# A helical minibinder against an RlpA-like barrel protein

A site built mostly from loops, where glycines and exposed backbone lie among scattered hydrophobic and charged side chains, asks a binder to satisfy polar groups and cover greasy ones at once. This was the problem posed by the RlpA-like protein double-psi beta-barrel domain-containing protein from Agaricomycotina.

Target sequence: MQPTLLLFLLPLLALASHGPLSRQDDPDGILTGPHTGQGTYYAVGLGACGITNVASDAIVAVSWELFDNYPGYAGEGSNPNNNPICGKQLQATYQGVTQTVTVEDRCTGCAMWDLDMSTSVFDQFANEAVGRLDGVTWNWV

Starting binder, 69 residues: MTLEEYKEFIKKAEKLLEKIEKSGKKLTPDQNWLLFYYEMFKQVVEEGAPKQKLDRKYDELKVYYDMLK

Predicted complex (target, then binder):
Amino acid sequence: MQPTLLLFLLPLLALASHGPLSRQDDPDGILTGPHTGQGTYYAVGLGACGITNVASDAIVAVSWELFDNYPGYAGEGSNPNNNPICGKQLQATYQGVTQTVTVEDRCTGCAMWDLDMSTSVFDQFANEAVGRLDGVTWNWV
Amino acid sequence: MTLEEYKEFIKKAEKLLEKIEKSGKKLTPDQNWLLFYYEMFKQVVEEGAPKQKLDRKYDELKVYYDMLK
């Protein structure tokens, strides 16, 4: 009975089940959570996902950095409408209130984890006169 | 902005894209975003979208225009 043979099997199995795919495929932790950013709102319409939205739709624009680096997006020259992030749902929480929203757009002026919301979503969190919310936490559904 | 100012900016973006396309090179990622937002801005101006929506699309296009001009 060779104890050396059992040791080689154990490391190989452990390596295959963990590690490299999670870090190399998603280096910014986009698919993990939770994330924290600021919340704003905008006049929704035709978005980067190719859908024309109205104010009553529960949607967000995510940052250009998040949109462009979303895992599985082909990048250079790819149609933004085909980004796998399009139609993904997230749950955003602010001061104990939670809203489920759909990603339909790209925000050119946002920081990485900011959410730019339809007015119907923002109005569930705060009066529009506040303008910008600090500490919106969110996770993928 | 006025409708005339929006249409003038479309012409500016169009000239920049023509210069880029004359190079014959594959577009960079930022040049692809310029093209994408240019086409979106043209569409919303042509549709007669309300000022708030026009201003949003103008600002998005302007980010790439200012970067690449």

All structures, and every verdict on whether binding rose, fell or held, were computed rather than measured. Each variant was made from the running best, initially the starting binder, and compared with it. Target residues are marked as such; all others are the binder's.

1. Per the model, Asn32Val with Lys57Tyr probably impaired recognition severely. Asn32 in helix 2 had grazed target Glu76 and Gly77, while Lys57 in helix 3 had hydrogen-bonded to the backbone of target Leu46. No reliable complex emerged, so neither swap could be singled out.

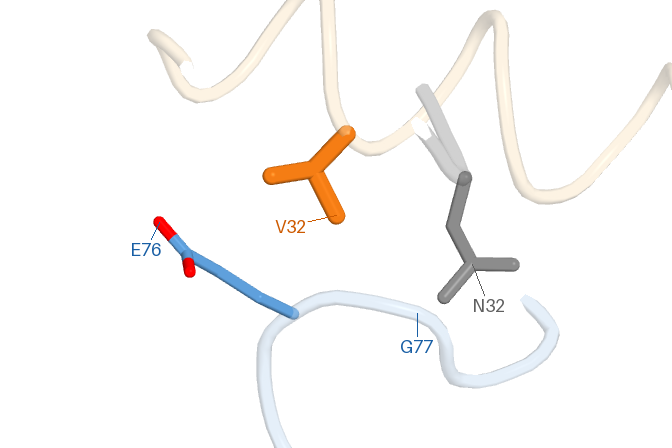
Asn32Val beside target Glu76 and Gly77, with the old side chain gray, the new one orange and target residues blue. In every panel, a dashed line is a polar contact in that particular model; the description keeps to bonds found in a majority of the models.

2. Phe36Ala, Tyr37Thr and Arg56Met left a much weaker predicted binder with no dependable placement. In helix 2, Phe36 had rested on target Ala48 and Pro80, and Tyr37 had hydrogen-bonded to target Arg106. In helix 3, Arg56 had formed a salt bridge with target Asp116. Losing two rings and a charge probably removed too much interface.

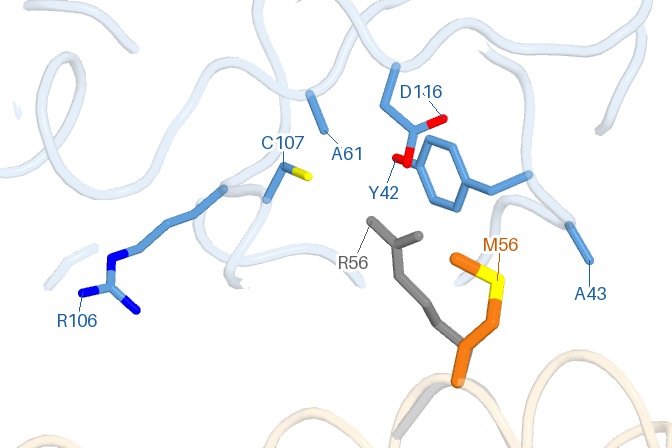
Arg56Met, laid onto the earlier pose, near target Tyr42 and Asp116.

3. According to the structural model, Lys26Arg with Glu60Tyr greatly decreased binding. Loop residue Lys26 had brushed target Glu76; Glu60 in helix 3 had touched target Thr108, close to the like charge of target Asp105. Tyrosine removed that charge but may have been too bulky, though the complex was too uncertain to tell.

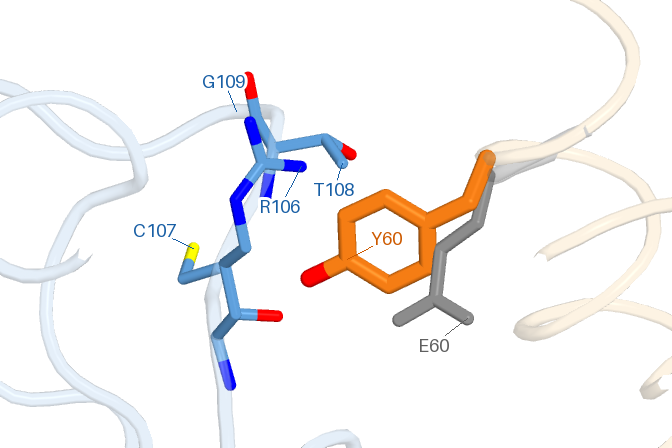
Glu60Tyr, laid onto the earlier pose, near target Arg106 and Thr108.

4. Upon Gln43Lys and Arg56His, the complex was predicted to form far less readily, and its geometry was unclear. Gln43 in helix 2 had lain against target Leu46. Histidine, shorter than arginine and mostly neutral, probably could not replace Arg56 against target Tyr42 and Asp116.

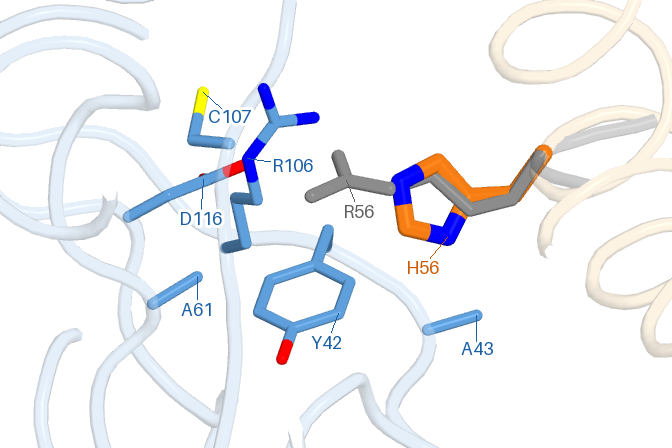
Arg56His, laid onto the earlier pose, near target Tyr42 and Asp116.

5. With Gln43Arg and Glu60Asp in place, predicted binding was weaker than for the running best. Arg43 still touched target Leu46, while Asp60 gained a hydrogen bond to target Thr108 and no longer crowded target Asp105. These contacts did not explain the decline.

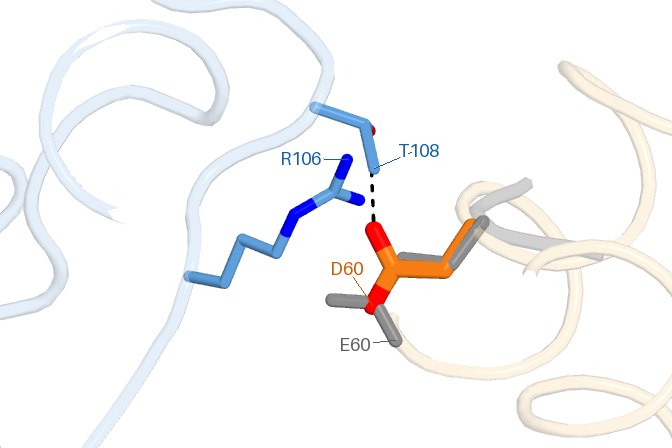
Glu60Asp beside target Arg106 and Thr108.

6. Per the model, Pro29Asn with Trp33Tyr probably harmed recognition badly, leaving no credible placement. In helix 2, Pro29 had met target Glu76, and Trp33 had spread across target Phe67, Asp68, Pro80 and Arg106. Tyrosine's smaller ring may have covered that patch poorly.

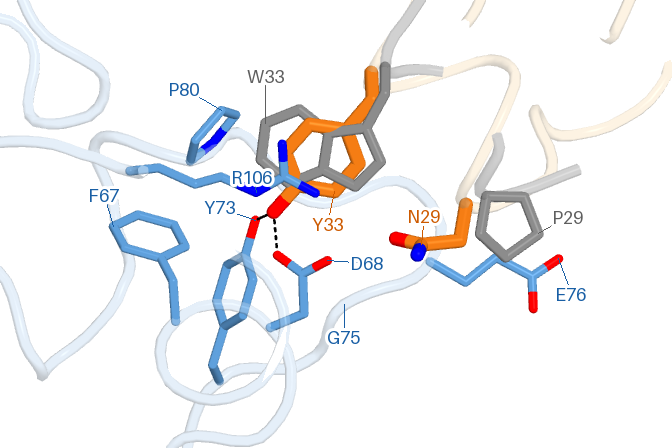
Trp33Tyr and Pro29Asn near target Phe67, Asp68, Glu76, Pro80 and Arg106.

7. Pro29Leu and Asn32Thr made a stronger predicted binder, which became the running best. Leu29 reached target Asp68 and Gly75 as well as Glu76. Thr32 turned a glancing contact into packing and a backbone hydrogen bond at target Gly77. Nearby, Trp33 now hydrogen-bonded to target Asp68 and touched target Ala48. Glycine leaves its backbone accessible, which plausibly allowed the closer fit, but neither swap was tested alone.

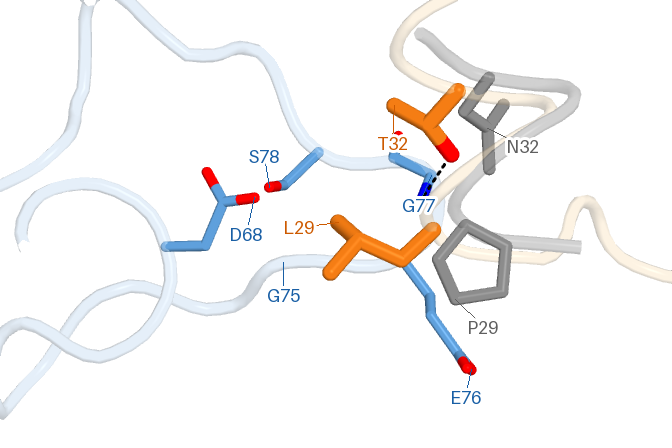
Asn32Thr and Pro29Leu beside target Asp68, Gly75, Glu76 and Gly77.

8. According to the structural model, Tyr37Trp with Lys57Leu sharply decreased binding, and no trustworthy complex remained. Tryptophan lacked the hydroxyl of Tyr37, which had bonded to target Arg106, and leucine could not donate Lys57's hydrogen bond to the backbone of target Leu46. Either loss might have mattered.

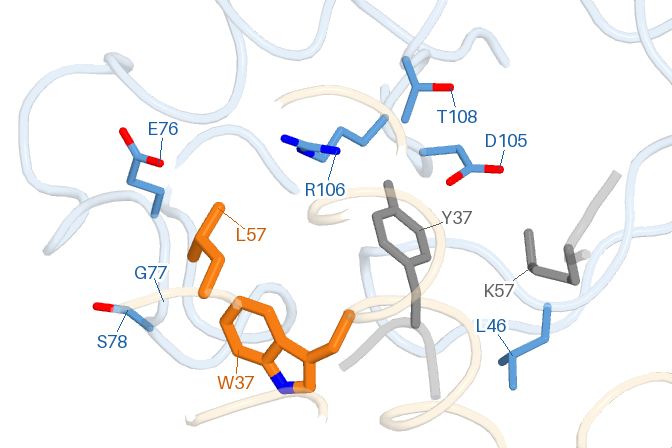
Tyr37Trp and Lys57Leu with target Leu46, Asp105, Arg106 and Thr108.

9. Upon Lys53Val, Glu60Asp and Met67Lys, all in helix 3, the modelled complex formed more readily, and all three swaps joined the running best. Val53 settled against target Ala43, which lysine had only skimmed. Asp60 hydrogen-bonded to target Thr108, and Lys57 gained a salt bridge with target Asp105. Position 67 made no lasting contact before or after. The shorter acid may have eased repulsion from target Asp105, although variant 5 showed that it did not guarantee a gain.

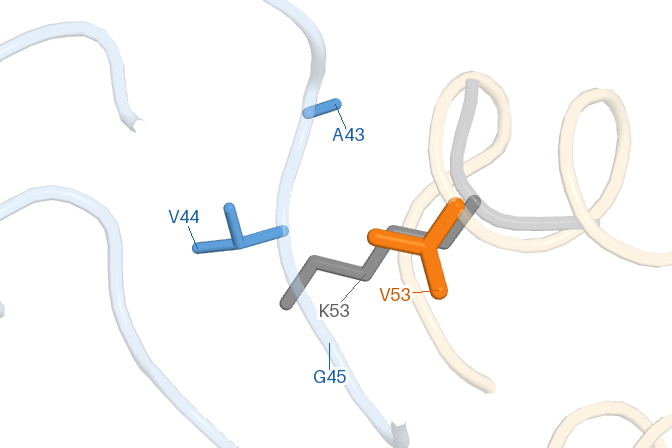
Lys53Val beside target Ala43, Val44 and Gly45.

10. With Phe36Tyr, Val53Ala and Val63Glu in place, computed binding was far weaker and the arrangement unresolved. Phe36 had lain along target Ser78, Asn79 and Pro80, Val53 against target Ala43, and Val63 of helix 3 lightly against target Thr108. An added hydroxyl, reduced packing or a new charge could each have contributed.

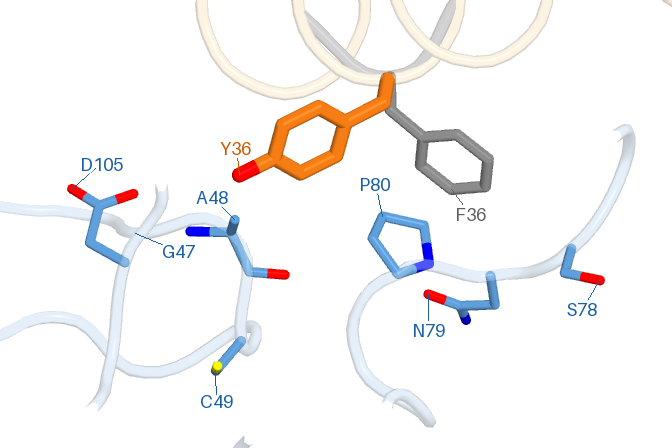
Phe36Tyr, laid onto the earlier pose, near target Ser78, Asn79 and Pro80.

11. Per the model, Leu27Glu, Met40Gln and Asp60Thr probably impaired recognition greatly, with no convincing complex. Loop residue Leu27 had scarcely met the target, but Met40 in helix 2 had covered target Leu46, Gly47 and Ala48. Polar glutamine may have suited that nonpolar stretch poorly, though Asp60's bond to target Thr108 was also at stake.

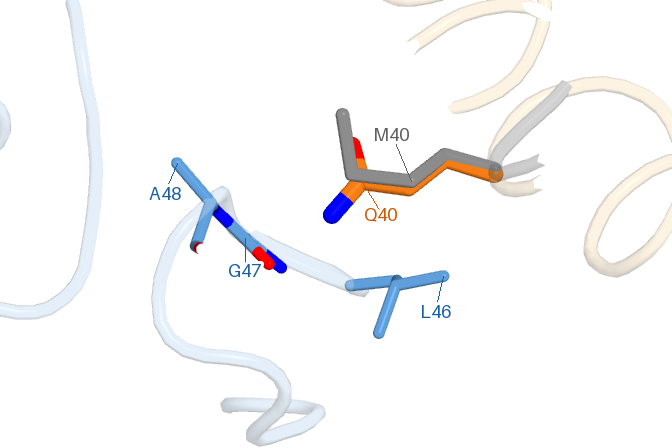
Met40Gln, laid onto the earlier pose, near target Leu46, Gly47 and Ala48.

12. Thr32Asn and Val63Ile left a far weaker predicted binder. Restoring asparagine removed the backbone hydrogen bond to target Gly77, and Leu29 lost target Asp68 and Gly75. Ile63, like valine, merely brushed target Thr108, so position 32 seemed the likelier cause.

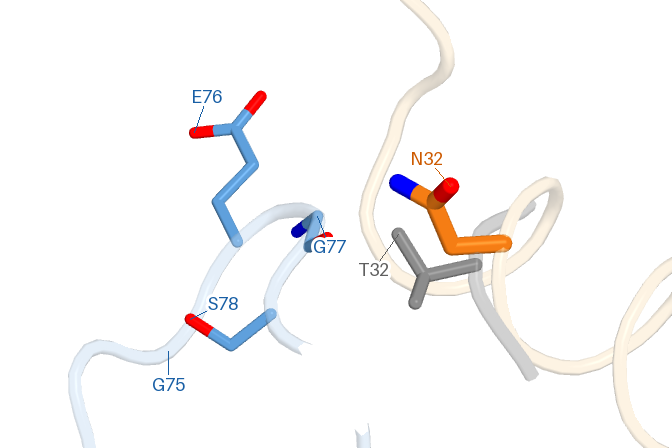
Thr32Asn beside target Gly75, Glu76, Gly77 and Ser78.

13. According to the structural model, Leu27Ile with Lys57Leu left binding essentially unaffected, and neither was kept. Position 27 stayed peripheral, while Leu57 gave up both the hydrogen bond to target Leu46 and the salt bridge with target Asp105. Those links appeared dispensable, casting suspicion on Tyr37Trp in variant 8, albeit in a different background.

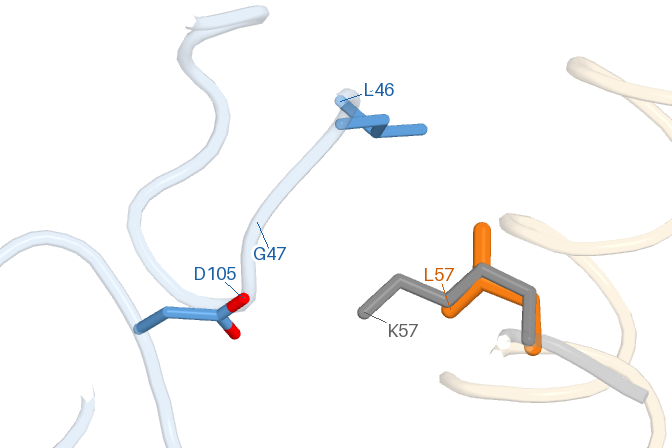
Lys57Leu beside target Leu46, Gly47 and Asp105.

14. Upon Gln43Glu, Asp60Ser and Val63Ala, the complex was expected to form much less readily. Glu43 still touched target Leu46. Ser60 kept a hydrogen bond to target Thr108 but stopped packing there, and Ala63 lost its light contact. Thinner packing or the new charge at position 43 may have been responsible.

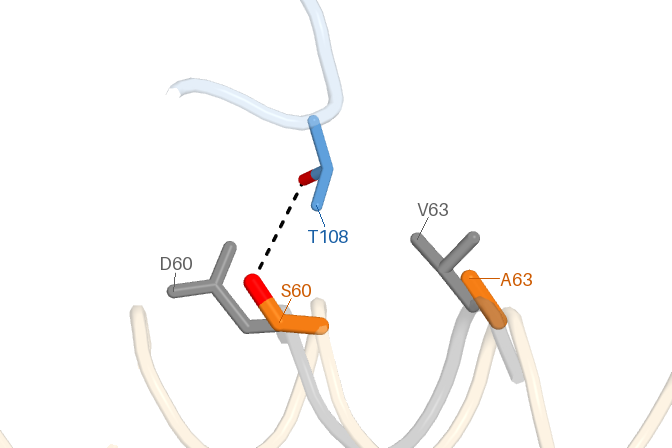
Asp60Ser and Val63Ala near target Thr108.

15. With Leu27Ile, Thr32Ser and Phe36Gly in place, predicted binding fell far below the running best, and the binder could not be placed reliably. Serine dropped a methyl group beside target Gly77. Glycine removed the ring that had met target Pro80 and may also have destabilized helix 2.

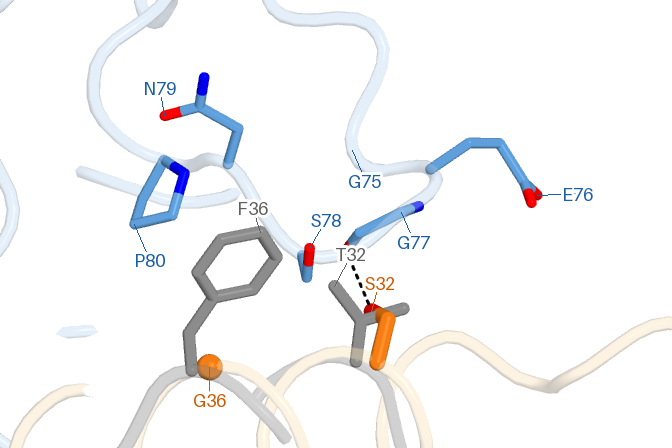
Thr32Ser and Phe36Gly with target Gly77, Ser78, Asn79 and Pro80.

16. Per the model, Phe36Lys, Val53Glu and Lys57Gln probably left recognition intact; the running best stayed. Lys36 lay against target Ala48 and Pro80 and hydrogen-bonded to target Asn81, suggesting that a long chain could stand in for the ring. Glu53 and Gln57 both bonded to the backbone of target Leu46, and Arg56 switched its salt bridge from target Asp116 to Asp105. New contacts apparently offset lost ones.

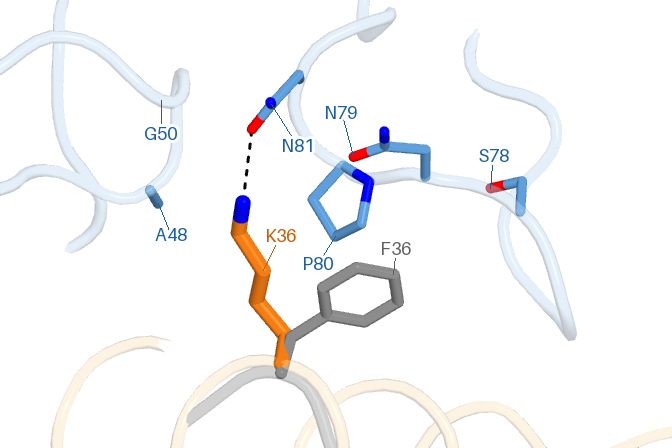
Phe36Lys beside target Ala48, Pro80 and Asn81.

17. Leu29Asn and Phe36Met produced a much weaker binder in the prediction. Asn29 traded packing on target Asp68, Gly75 and Glu76 for a hydrogen bond to that aspartate. Met36 kept target Pro80 but lost target Ser78 and Asn79. The new bond seemingly could not repay the lost coverage.

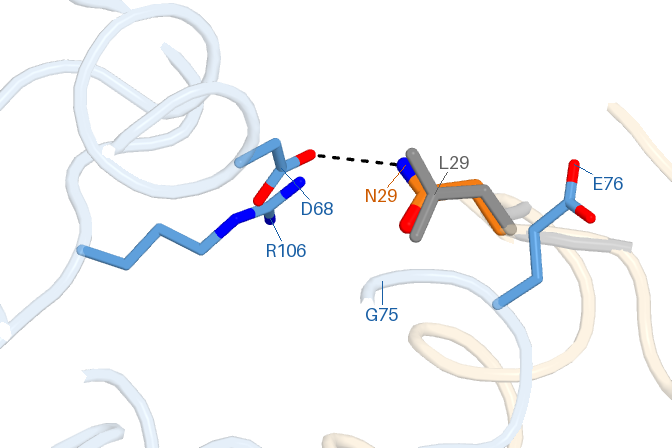
Leu29Asn near target Asp68, Gly75 and Glu76.

18. According to the structural model, Gln43His with Arg56Ser strongly decreased binding. His43 preserved the contact with target Leu46, whereas Ser56 reached neither target Tyr42 nor Asp116. As in variants 2 and 4, losing arginine was a plausible cause, though never isolated.

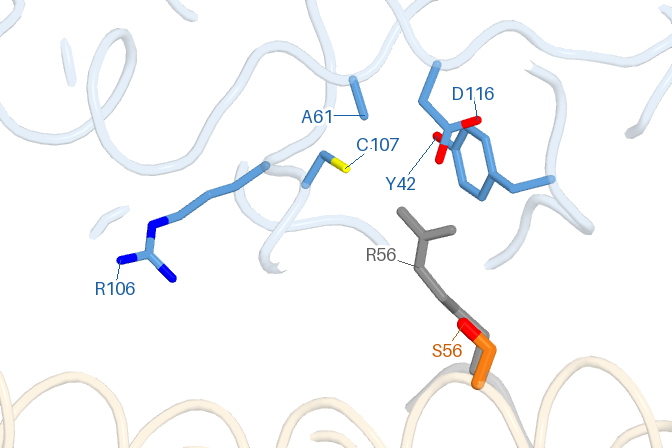
Arg56Ser with target Tyr42 and Asp116.

The best design overall was variant 9, carrying Pro29Leu, Asn32Thr, Lys53Val, Glu60Asp and Met67Lys. It was predicted to bind far better than the start, with a confidently modelled interface.

Final sequence: MTLEEYKEFIKKAEKLLEKIEKSGKKLTLDQTWLLFYYEMFKQVVEEGAPKQVLDRKYDDLKVYYDKLK

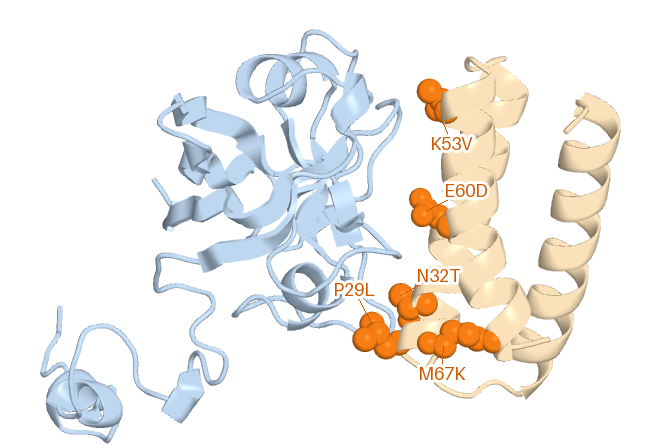
The final complex, with the target pale blue, the binder pale orange and side chains that differ from the start as orange spheres.

On helix 2, the predictions favored close coverage of the target's loops: leucine at 29 against target Asp68, Gly75 and Glu76, threonine at 32 for the backbone of target Gly77, and a broad tryptophan at 33 over target Phe67 and Pro80. They also favored a large or long side chain at 36 and nonpolar methionine at 40, with Tyr37 joining the untested Tyr64 of helix 3 in bonding to target Arg106. Elsewhere on helix 3, they favored arginine at 56 within reach of a target aspartate, and a short acid at 60 beside target Thr108. Positions 27, 53 and 57 tolerated some variation.

Swaps always came in groups, so the cautions remained inferences. The predictions argued against shrinking positions 33 or 56, replacing Tyr37, cutting position 36 to alanine or glycine, placing asparagine at 29 or 32, and adding charge at 43.